Side-chain substitutions in a minibinder against a Halobacteriales VapC family toxin

The site on this target, a type II toxin-antitoxin system VapC family toxin from Halobacteriales, posed a problem of mixed chemistry. Its largely helical surface set nonpolar side chains among amides and charged groups, so a binder had to cover the former without leaving the latter short of water or bonding partners. Variants of a 75-residue minibinder were ranked at this site, each against the best design so far, termed the incumbent. All structures and outcomes were computed, with no assay behind them.

Target sequence: MTRTVVDTSALIALLYPDDRHNRRAVSLLQAAAADGAISINPVVYAELAADPYFESHEQLDAFLDDTGIGIEELPHDALFHAGEAFQTYLDRRGDGLQCGECGHQTTYECGGCGAPVTARQHVPADFLIGAHAETADELVTFDRGFYRDYFDVECRTVRE

Starting binder sequence: GREEGIRRTLEILEELEESGEITSAQAEELREAFRDFVENPGEATAHSRRFFVRLVFRVPDIDVVEEIMRYVAEI

Predicted starting complex, target first:
């Protein structure tokens, strides 16, 4: 029986039939459900709760119940590894800010005080998801490059 | 139109049940979700999305799911 971890964006794509990635999300999640258990961690729960699809925790809980998707806590060594992976990411990125359109890194000075503007230094959800996926057999994601760069994970693919 | 969309959706669910592609319990769950959509036109978008998720996790053939949703869109 295969254990599969799912990231937030794949579930969002499932929730909205008009999403450009909807068919791919459906294919990956149907295959994962047929092979075994599907899980998220609590940070994915929180990210789903931020989407207007769910108006209450009762609706989100009902969705998880209806789909059979479980919530799994991470052990301390996985949580610590997420932090270590994030430090590796920070070391590779340096101090600059990255453009969301083209990927170019640049710097800005604060218009109010002249200090360099820096990126926030908080562990993003993706690192918790990657560490969670290392405890499982497979990961469903649309950003396979990121997860493979920082974690030892097998990303599920669509069979042709 | 509305009446044809409703009729075709229910016919496809019945065909899936009769062929054994879905169980009778699954078929009843899908008919209940579909009724919620039909009976709540002020919240049709939300109910159609919920119906879609229930279809996906009960009906393995995505082409059938998409066919059903084309009829749902006519409602």
């Amino acid at each position: 029986m295969t254990r599969t971890v799912v990231d937030t964006s794949a579930l969002i794509a499932l929730l909205y039939p008009d999403d450009r990635h909807n068919r791919r999300a459906v294919s990956l999640l149907q295959a994962a459900a047929a092979d075994g258990a599907i899980s998220i961690n609590p940070v994915v729960y929180a990210e789903l709760a931020a989407d207007p699809y769910f108006e209450s925790h009762e609706q989100l809980d009902a969705f998880l119940d209806d789909t059979g998707i479980g919530i799994e806590e991470l052990p301390h060594d996985a949580l610590f590894h997420a932090g270590e992976a994030f430090q590796t990411y920070l070391d590779r990125r340096g101090d600059g800010l990255q453009c969301g359109e083209c990927g170019h890194q640049t710097t800005y000075e604060c218009g109010g005080c002249g200090a360099p503007v820096t990126a926030r230094q908080h562990v993003p959800a993706d690192f918790l998801i990657g560490a969670h996926a290392e405890t499982a057999d497979e990961l469903v994601t649309f950003d396979r490059g990121f997860y493979r760069d920082y974690f030892d994970v097998e990303c599920r693919t669509v069979r042709e | 139109g509305r009446e044809e969309g409703i009729r075709r959706t229910l016919e496809i669910l019945e065909e899936l049940e009769e062929s054994g592609e879905i169980t009778s319990a699954q078929a009843e769950e899908l008919r209940e979700a579909f009724r919620d959509f039909v009976e709540n036109p002020g919240e049709a978008t939300a109910h159609s999305r919920r119906f879609f998720v229930r279809l996906v996790f009960r009906v393995p053939d995505i082409d059938v799911v998409e066919e059903i949703m084309r009829y749902v869109a006519e409602i």

The starting design met the target through helices 3 and 4 and the loop between them. Substitutions always refer to the binder, and target residues are marked as such.

Candidate 1 combined F52Q, V56K and E66T. On helix 3, F52 had rested against target P17, N22 and V26, and V56 against target V26 and Q30, while E66 on helix 4 had formed a salt bridge with target R23. The result was likely a far poorer binder than the incumbent. It could not be placed reliably on the target. Losing two nonpolar side chains and a charge pair together was a plausible cause, although their shares could not be separated.

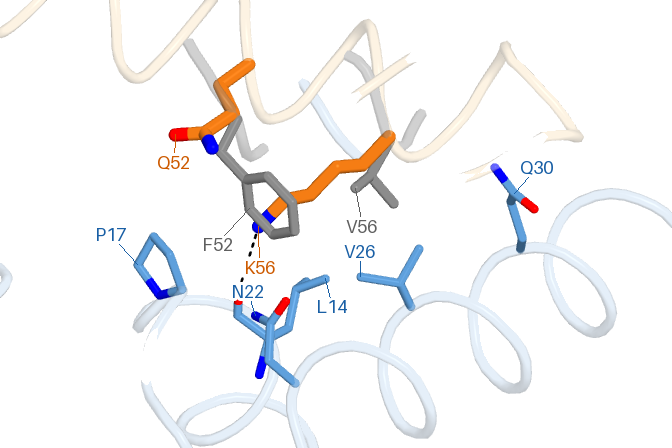
V56K and F52Q beside target P17, N22, V26 and Q30, with old side chains in gray, new ones in orange and target residues in blue. The close-ups each come from a single predicted structure, whose polar contacts are dashed; the text follows the consensus of the predictions, so the two can differ.

Candidate 2 carried V53I, at a helix 3 valine that touched target F63. This binder was predicted to be stronger than the incumbent, and the substitution was kept. Isoleucine retained that contact and also reached target L14, suggesting that one extra carbon filled the nonpolar space more fully.

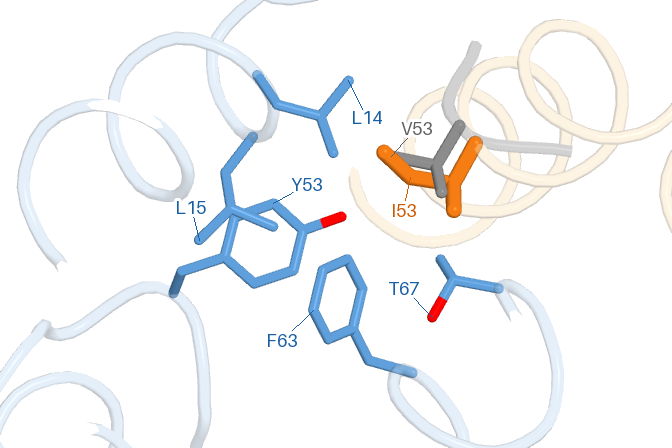
V53I among target L14, L15, Y53, F63 and T67.

Candidate 3 introduced I62W on helix 4, where isoleucine lay against target R23 and V26. Predicted affinity diminished, and the incumbent stood. Tryptophan touched the same two residues, but binder D63 and E66 both lost their salt bridges to target R23. The bulky ring probably disturbed the arrangement around that arginine.

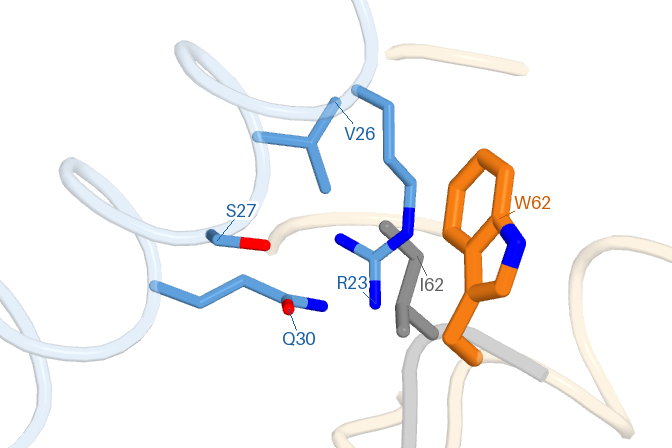
I62W beside target R23, V26, S27 and Q30.

Candidate 4 carried R54H, replacing a helix 3 arginine that lay against target D66 and formed a salt bridge with it. The modelled binding was looser, so histidine was not adopted. It stayed against the aspartate, with a hydrogen bond in place of the salt bridge, but the contacts did not establish that this exchange caused the decline.

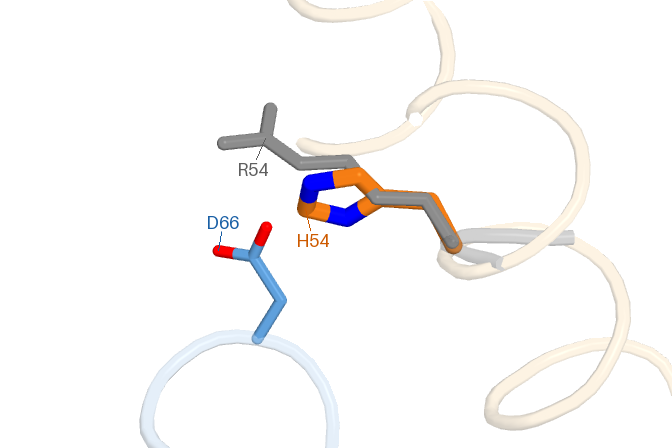
R54H beside target D66.

Candidate 5 changed the same arginine, still paired with target D66, through R54L. This made for a better predicted binder, which became the incumbent. Leucine lay against target D66 and binder V56 gained contact with target L14, although binder E29 came near the like charge of target D66. The salt bridge was evidently dispensable, and leucine may have let helix 3 settle more favorably.

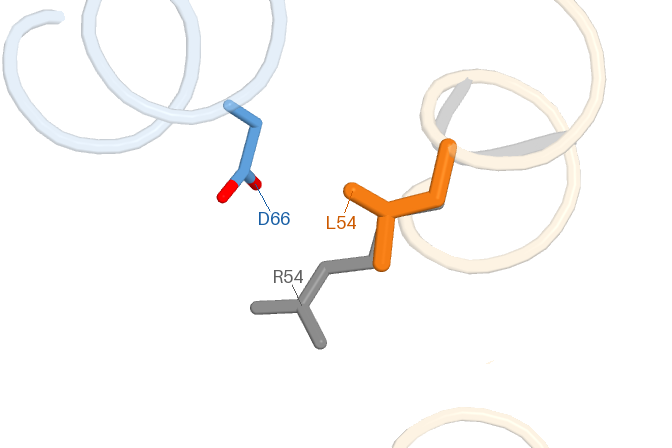
R54L beside target D66.

Candidate 6 combined F52I, P60Q and V65L. F52 had rested on target P17, while P60 in the loop and V65 on helix 4 only grazed target Q30. The target was predicted to be engaged less well, and the set was dropped. I52 had no lasting contact, and Q60 and L65 remained peripheral. Binder A46 gained contacts with target Y53 and F54, but I62 lost target R23 and V26, and D63 lost its salt bridge. The binder may have tilted away from its helix 4 contacts, though no single substitution could be blamed.

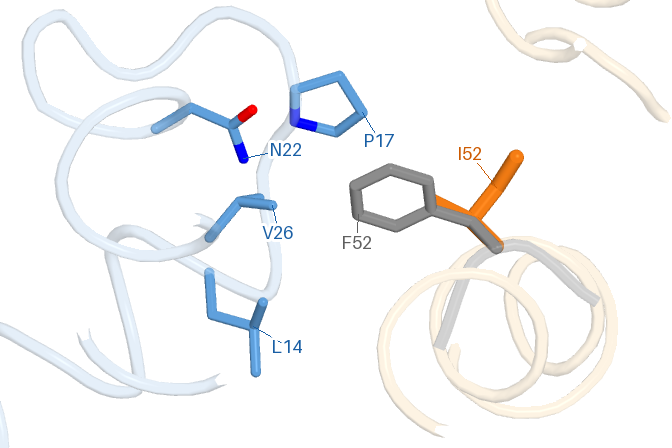
F52I near target L14, P17, N22 and V26.

Candidate 7 brought together F52M, L54R and R58K on helix 3. F52 had touched target P17, L54 had touched target D66, and R58 had hydrogen-bonded to that aspartate's backbone. The binder was expected to be far poorer than the incumbent, which remained. No dependable bound arrangement emerged. Reversing the favorable leucine substitution probably contributed, but the other two changes were not isolated.

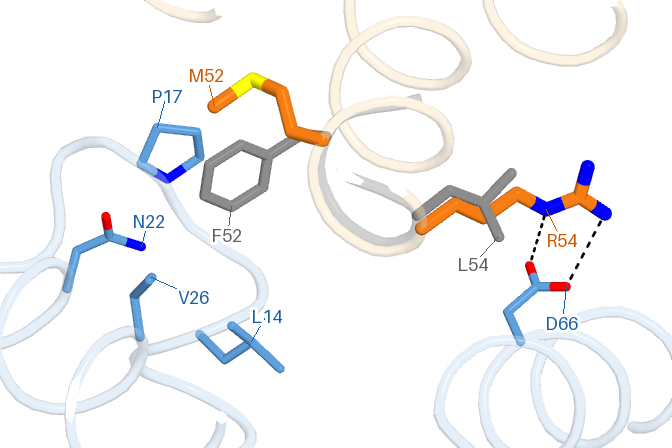
F52M and L54R with target P17, N22, V26 and D66.

Candidate 8 combined R49K, F52Y and E74Q. R49 on helix 3 had lain against target Y53 and F52 against target P17, while E74 on helix 4 had no stable partner. Predicted binding was about the same, and the incumbent was retained. K49 and Y52 preserved the old contacts, and the tyrosine added hydrogen bonds to target N22 and the backbone of target L14. These bonds may only have repaid the cost of removing water from the hydroxyl group.

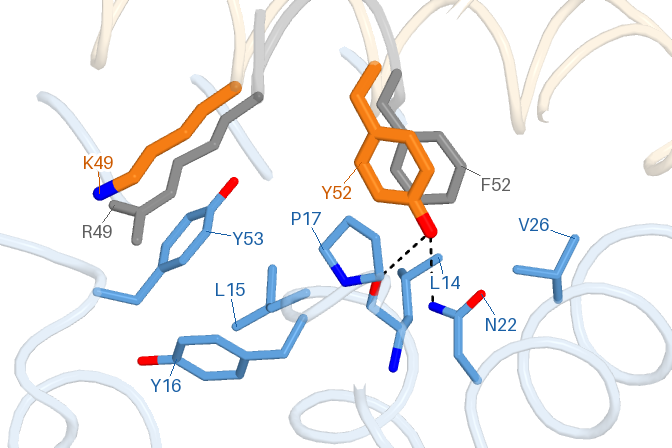
F52Y and R49K with target L14, P17, N22 and Y53.

Candidate 9 combined A46E, F52R and V65I. A46 on helix 3 had lacked a lasting contact, F52 had rested on target P17, and V65 had grazed target Q30. Computed affinity improved, and all three were carried forward. R52 kept the proline contact and hydrogen-bonded to target N22 and the backbone of target L14, while E46 and I65 only brushed target Q59 and Q30, respectively. Binder E29 no longer sat near target D66, and I53 and V56 lost contact with target L14. The arginine's bonds and the eased repulsion may both have helped, but tyrosine had made similar bonds without a net gain, and no substitution was tested alone.

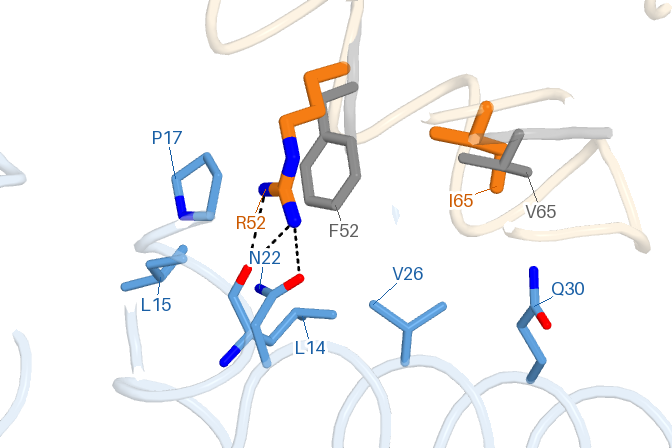
F52R and V65I with target L14, P17, N22 and Q30.

Candidate 10 carried E46S, where glutamate just reached target Q59. Modelled binding was on par with the incumbent, which stayed. Serine made the same marginal contact, suggesting that the negative charge mattered little here.

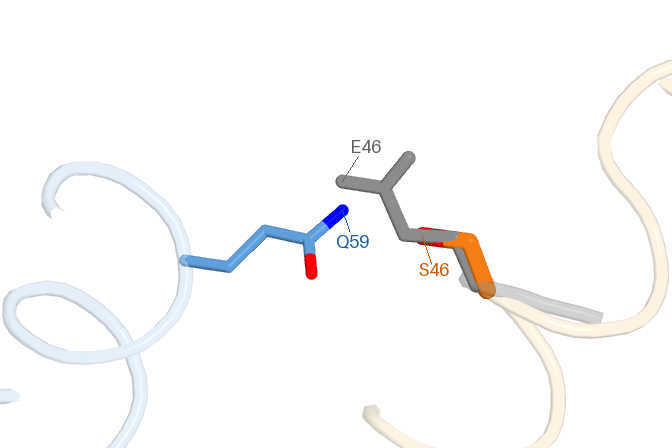
E46S near target Q59.

Candidate 11 introduced L54Y at the leucine lying against target D66. This left the predicted binding essentially unchanged, and leucine was kept. Tyrosine touched the aspartate and hydrogen-bonded to it, while binder R58 lost its bond to that residue's backbone. Gain and loss may have cancelled.

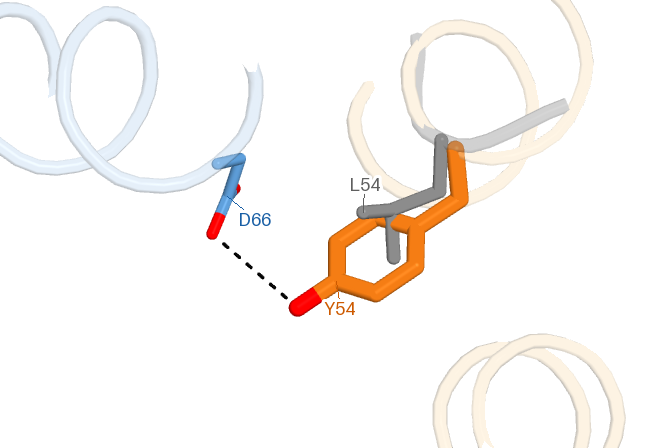
L54Y beside target D66.

Candidate 12 combined E46Q, L54I and D63A. E46 had brushed target Q59, L54 had touched target D66, and D63 on helix 4 had paired with target R23. The target was predicted to be engaged about as well as before, and the incumbent stood. Q46 and I54 kept the old contacts, A63 made none that lasted, and binder E29 again approached target D66. The lost salt bridge seemed expendable in this combination, perhaps because binder E66 still paired with target R23.

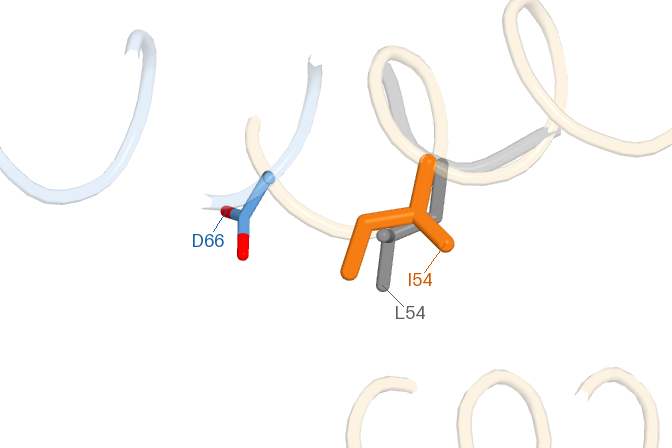
L54I beside target D66.

Candidate 13 carried E74R, reversing a charge near the end of helix 4 that had no stable target partner. It was likely on par with the incumbent and was not adopted. Arginine found no partner either, consistent with a position outside the interface.

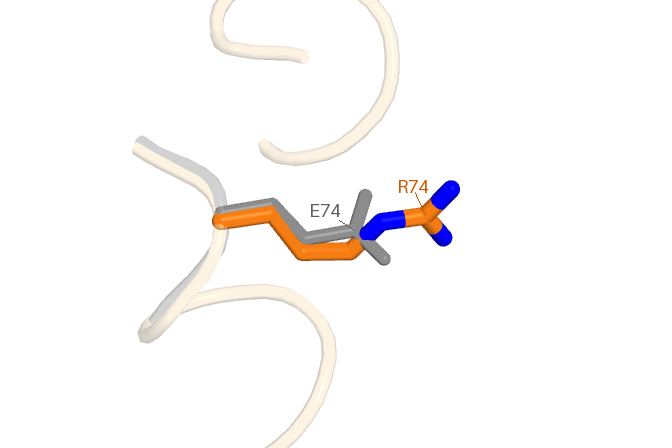
E74R, with no target residue close enough to be drawn.

Candidate 14 carried R49K alone, where arginine lay against target Y53 and hydrogen-bonded to its backbone. The binder was predicted to be little different, so arginine stayed. Lysine reproduced both interactions, suggesting that either long, positively charged side chain could serve.

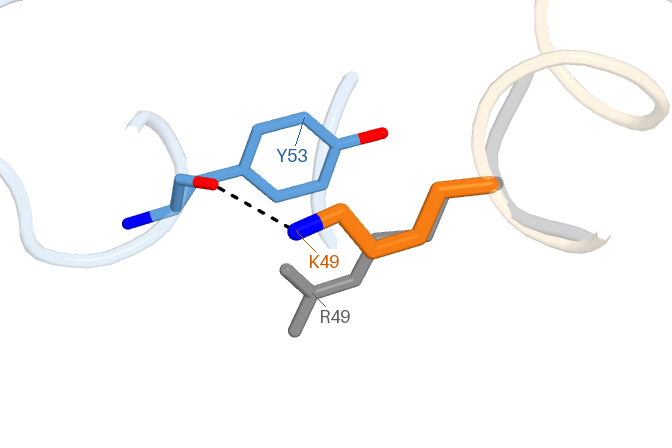
R49K beside target Y53.

Candidate 15 introduced F57S on helix 3, removing a ring that touched target L14, A33 and T67. Predicted affinity was retained, and the incumbent was unchanged. Serine only skimmed target D66 and T67. The contacts did not explain why so much packing could be lost at so little cost.

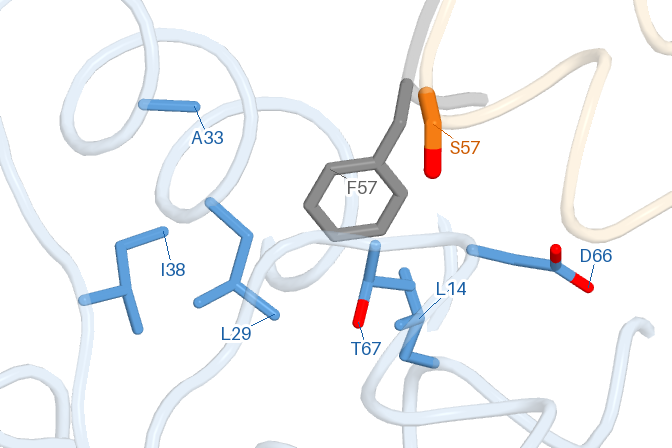
F57S among target L14, L29, A33, I38, D66 and T67.

Candidate 16 carried V56F, at a valine that rested on target V26 and made a backbone hydrogen bond to target Q30. Binding was modelled as far looser, and valine was kept. Phenylalanine preserved both interactions and reached target L14, while binder F57 gained target L29. However, R52 exchanged its hydrogen bonds to target L14 and N22 for one to the backbone of target L15. The ring probably crowded the site and displaced its neighbors.

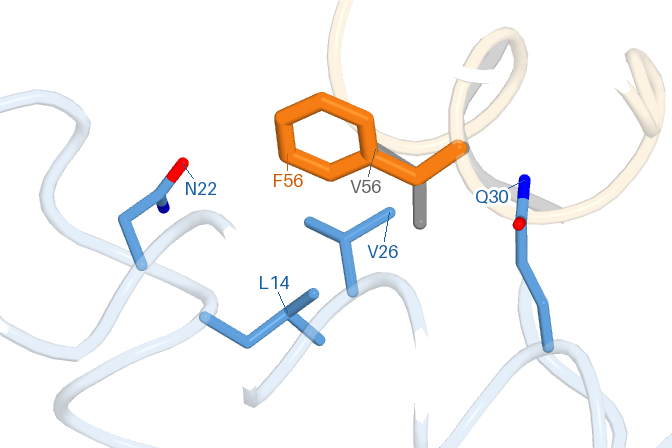
V56F among target L14, N22, V26 and Q30.

Candidate 17 applied V56D to the same valine beside target V26 and Q30. This made for a far worse predicted binder and was discarded. Aspartate kept those contacts and touched target L14, but R52 lost its bond to that leucine's backbone, and binder E29 approached target D66. Burying a carboxylate between nonpolar side chains was the likely penalty.

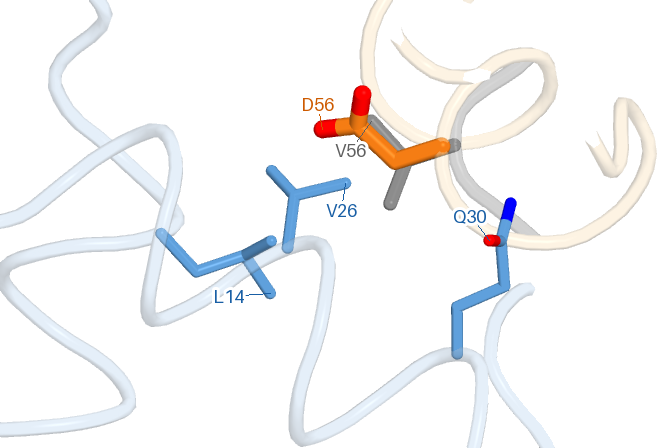
V56D among target L14, V26 and Q30.

Candidate 18 introduced I53F, where isoleucine touched target F63. The target was predicted to be engaged far less well, and the incumbent remained. The ring reached target L15, Y53, F63 and T67, but binder R52 lost its bond to target N22, and F57 shifted from target L14 to L29. Phenylalanine apparently exceeded the available space, gaining contacts at the expense of the surrounding fit.

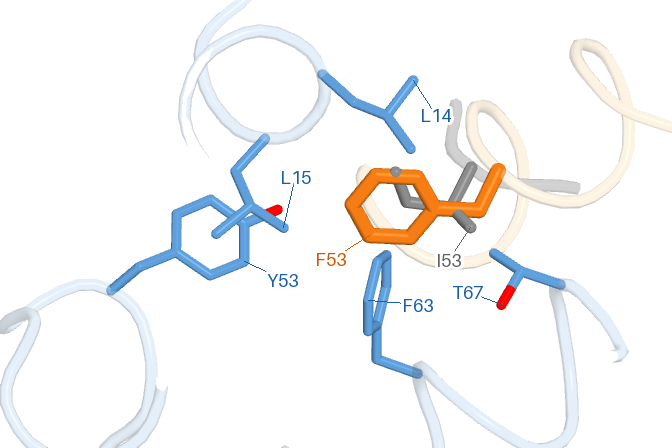
I53F among target L14, L15, Y53, F63 and T67.

The best design overall was candidate 9, which carried A46E, F52R, V53I, R54L and V65I. It was predicted to bind far better than the starting design, and its interface was modelled with confidence.

Final binder sequence: GREEGIRRTLEILEELEESGEITSAQAEELREAFRDFVENPGEATEHSRRFRILLVFRVPDIDVIEEIMRYVAEI

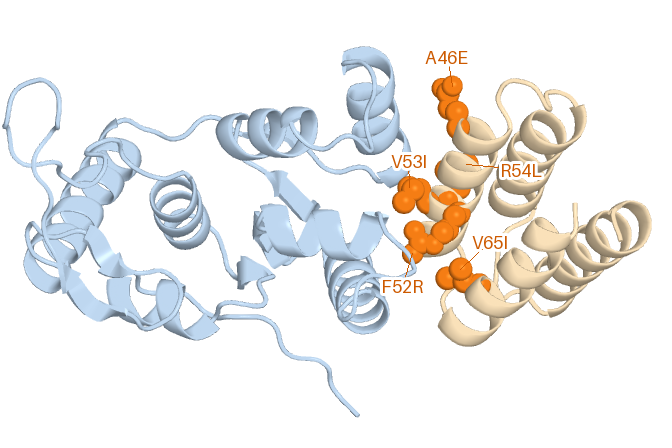
The whole final complex, with the target in pale blue, the binder in pale orange and side chains that differ from the start as orange spheres.

The predictions favored a binder that presented moderately sized aliphatic side chains from helix 3. Isoleucine was preferred at position 53, against target F63, and valine at 56, against target V26. At 54, beside target D66, leucine surpassed arginine and histidine fell below it, while tyrosine and, in combination, isoleucine were tolerated. Arginine at 52, bonded to target L14 and N22, belonged to the best combination, though its own contribution was unresolved. Either arginine or lysine suited position 49 against target Y53.

Around this core, binder R50 and R58 engaged target D66, the loop at V59 made a backbone hydrogen bond to target Q30, and I62, D63 and E66 gathered around target R23. Positions 46, 57 and 74 accepted the changes tried. The predictions argued against aromatic bulk at 53, 56 or 62 and against charge at 56, and they favored preserving the polar bonds around a snug nonpolar core over simply adding contacts.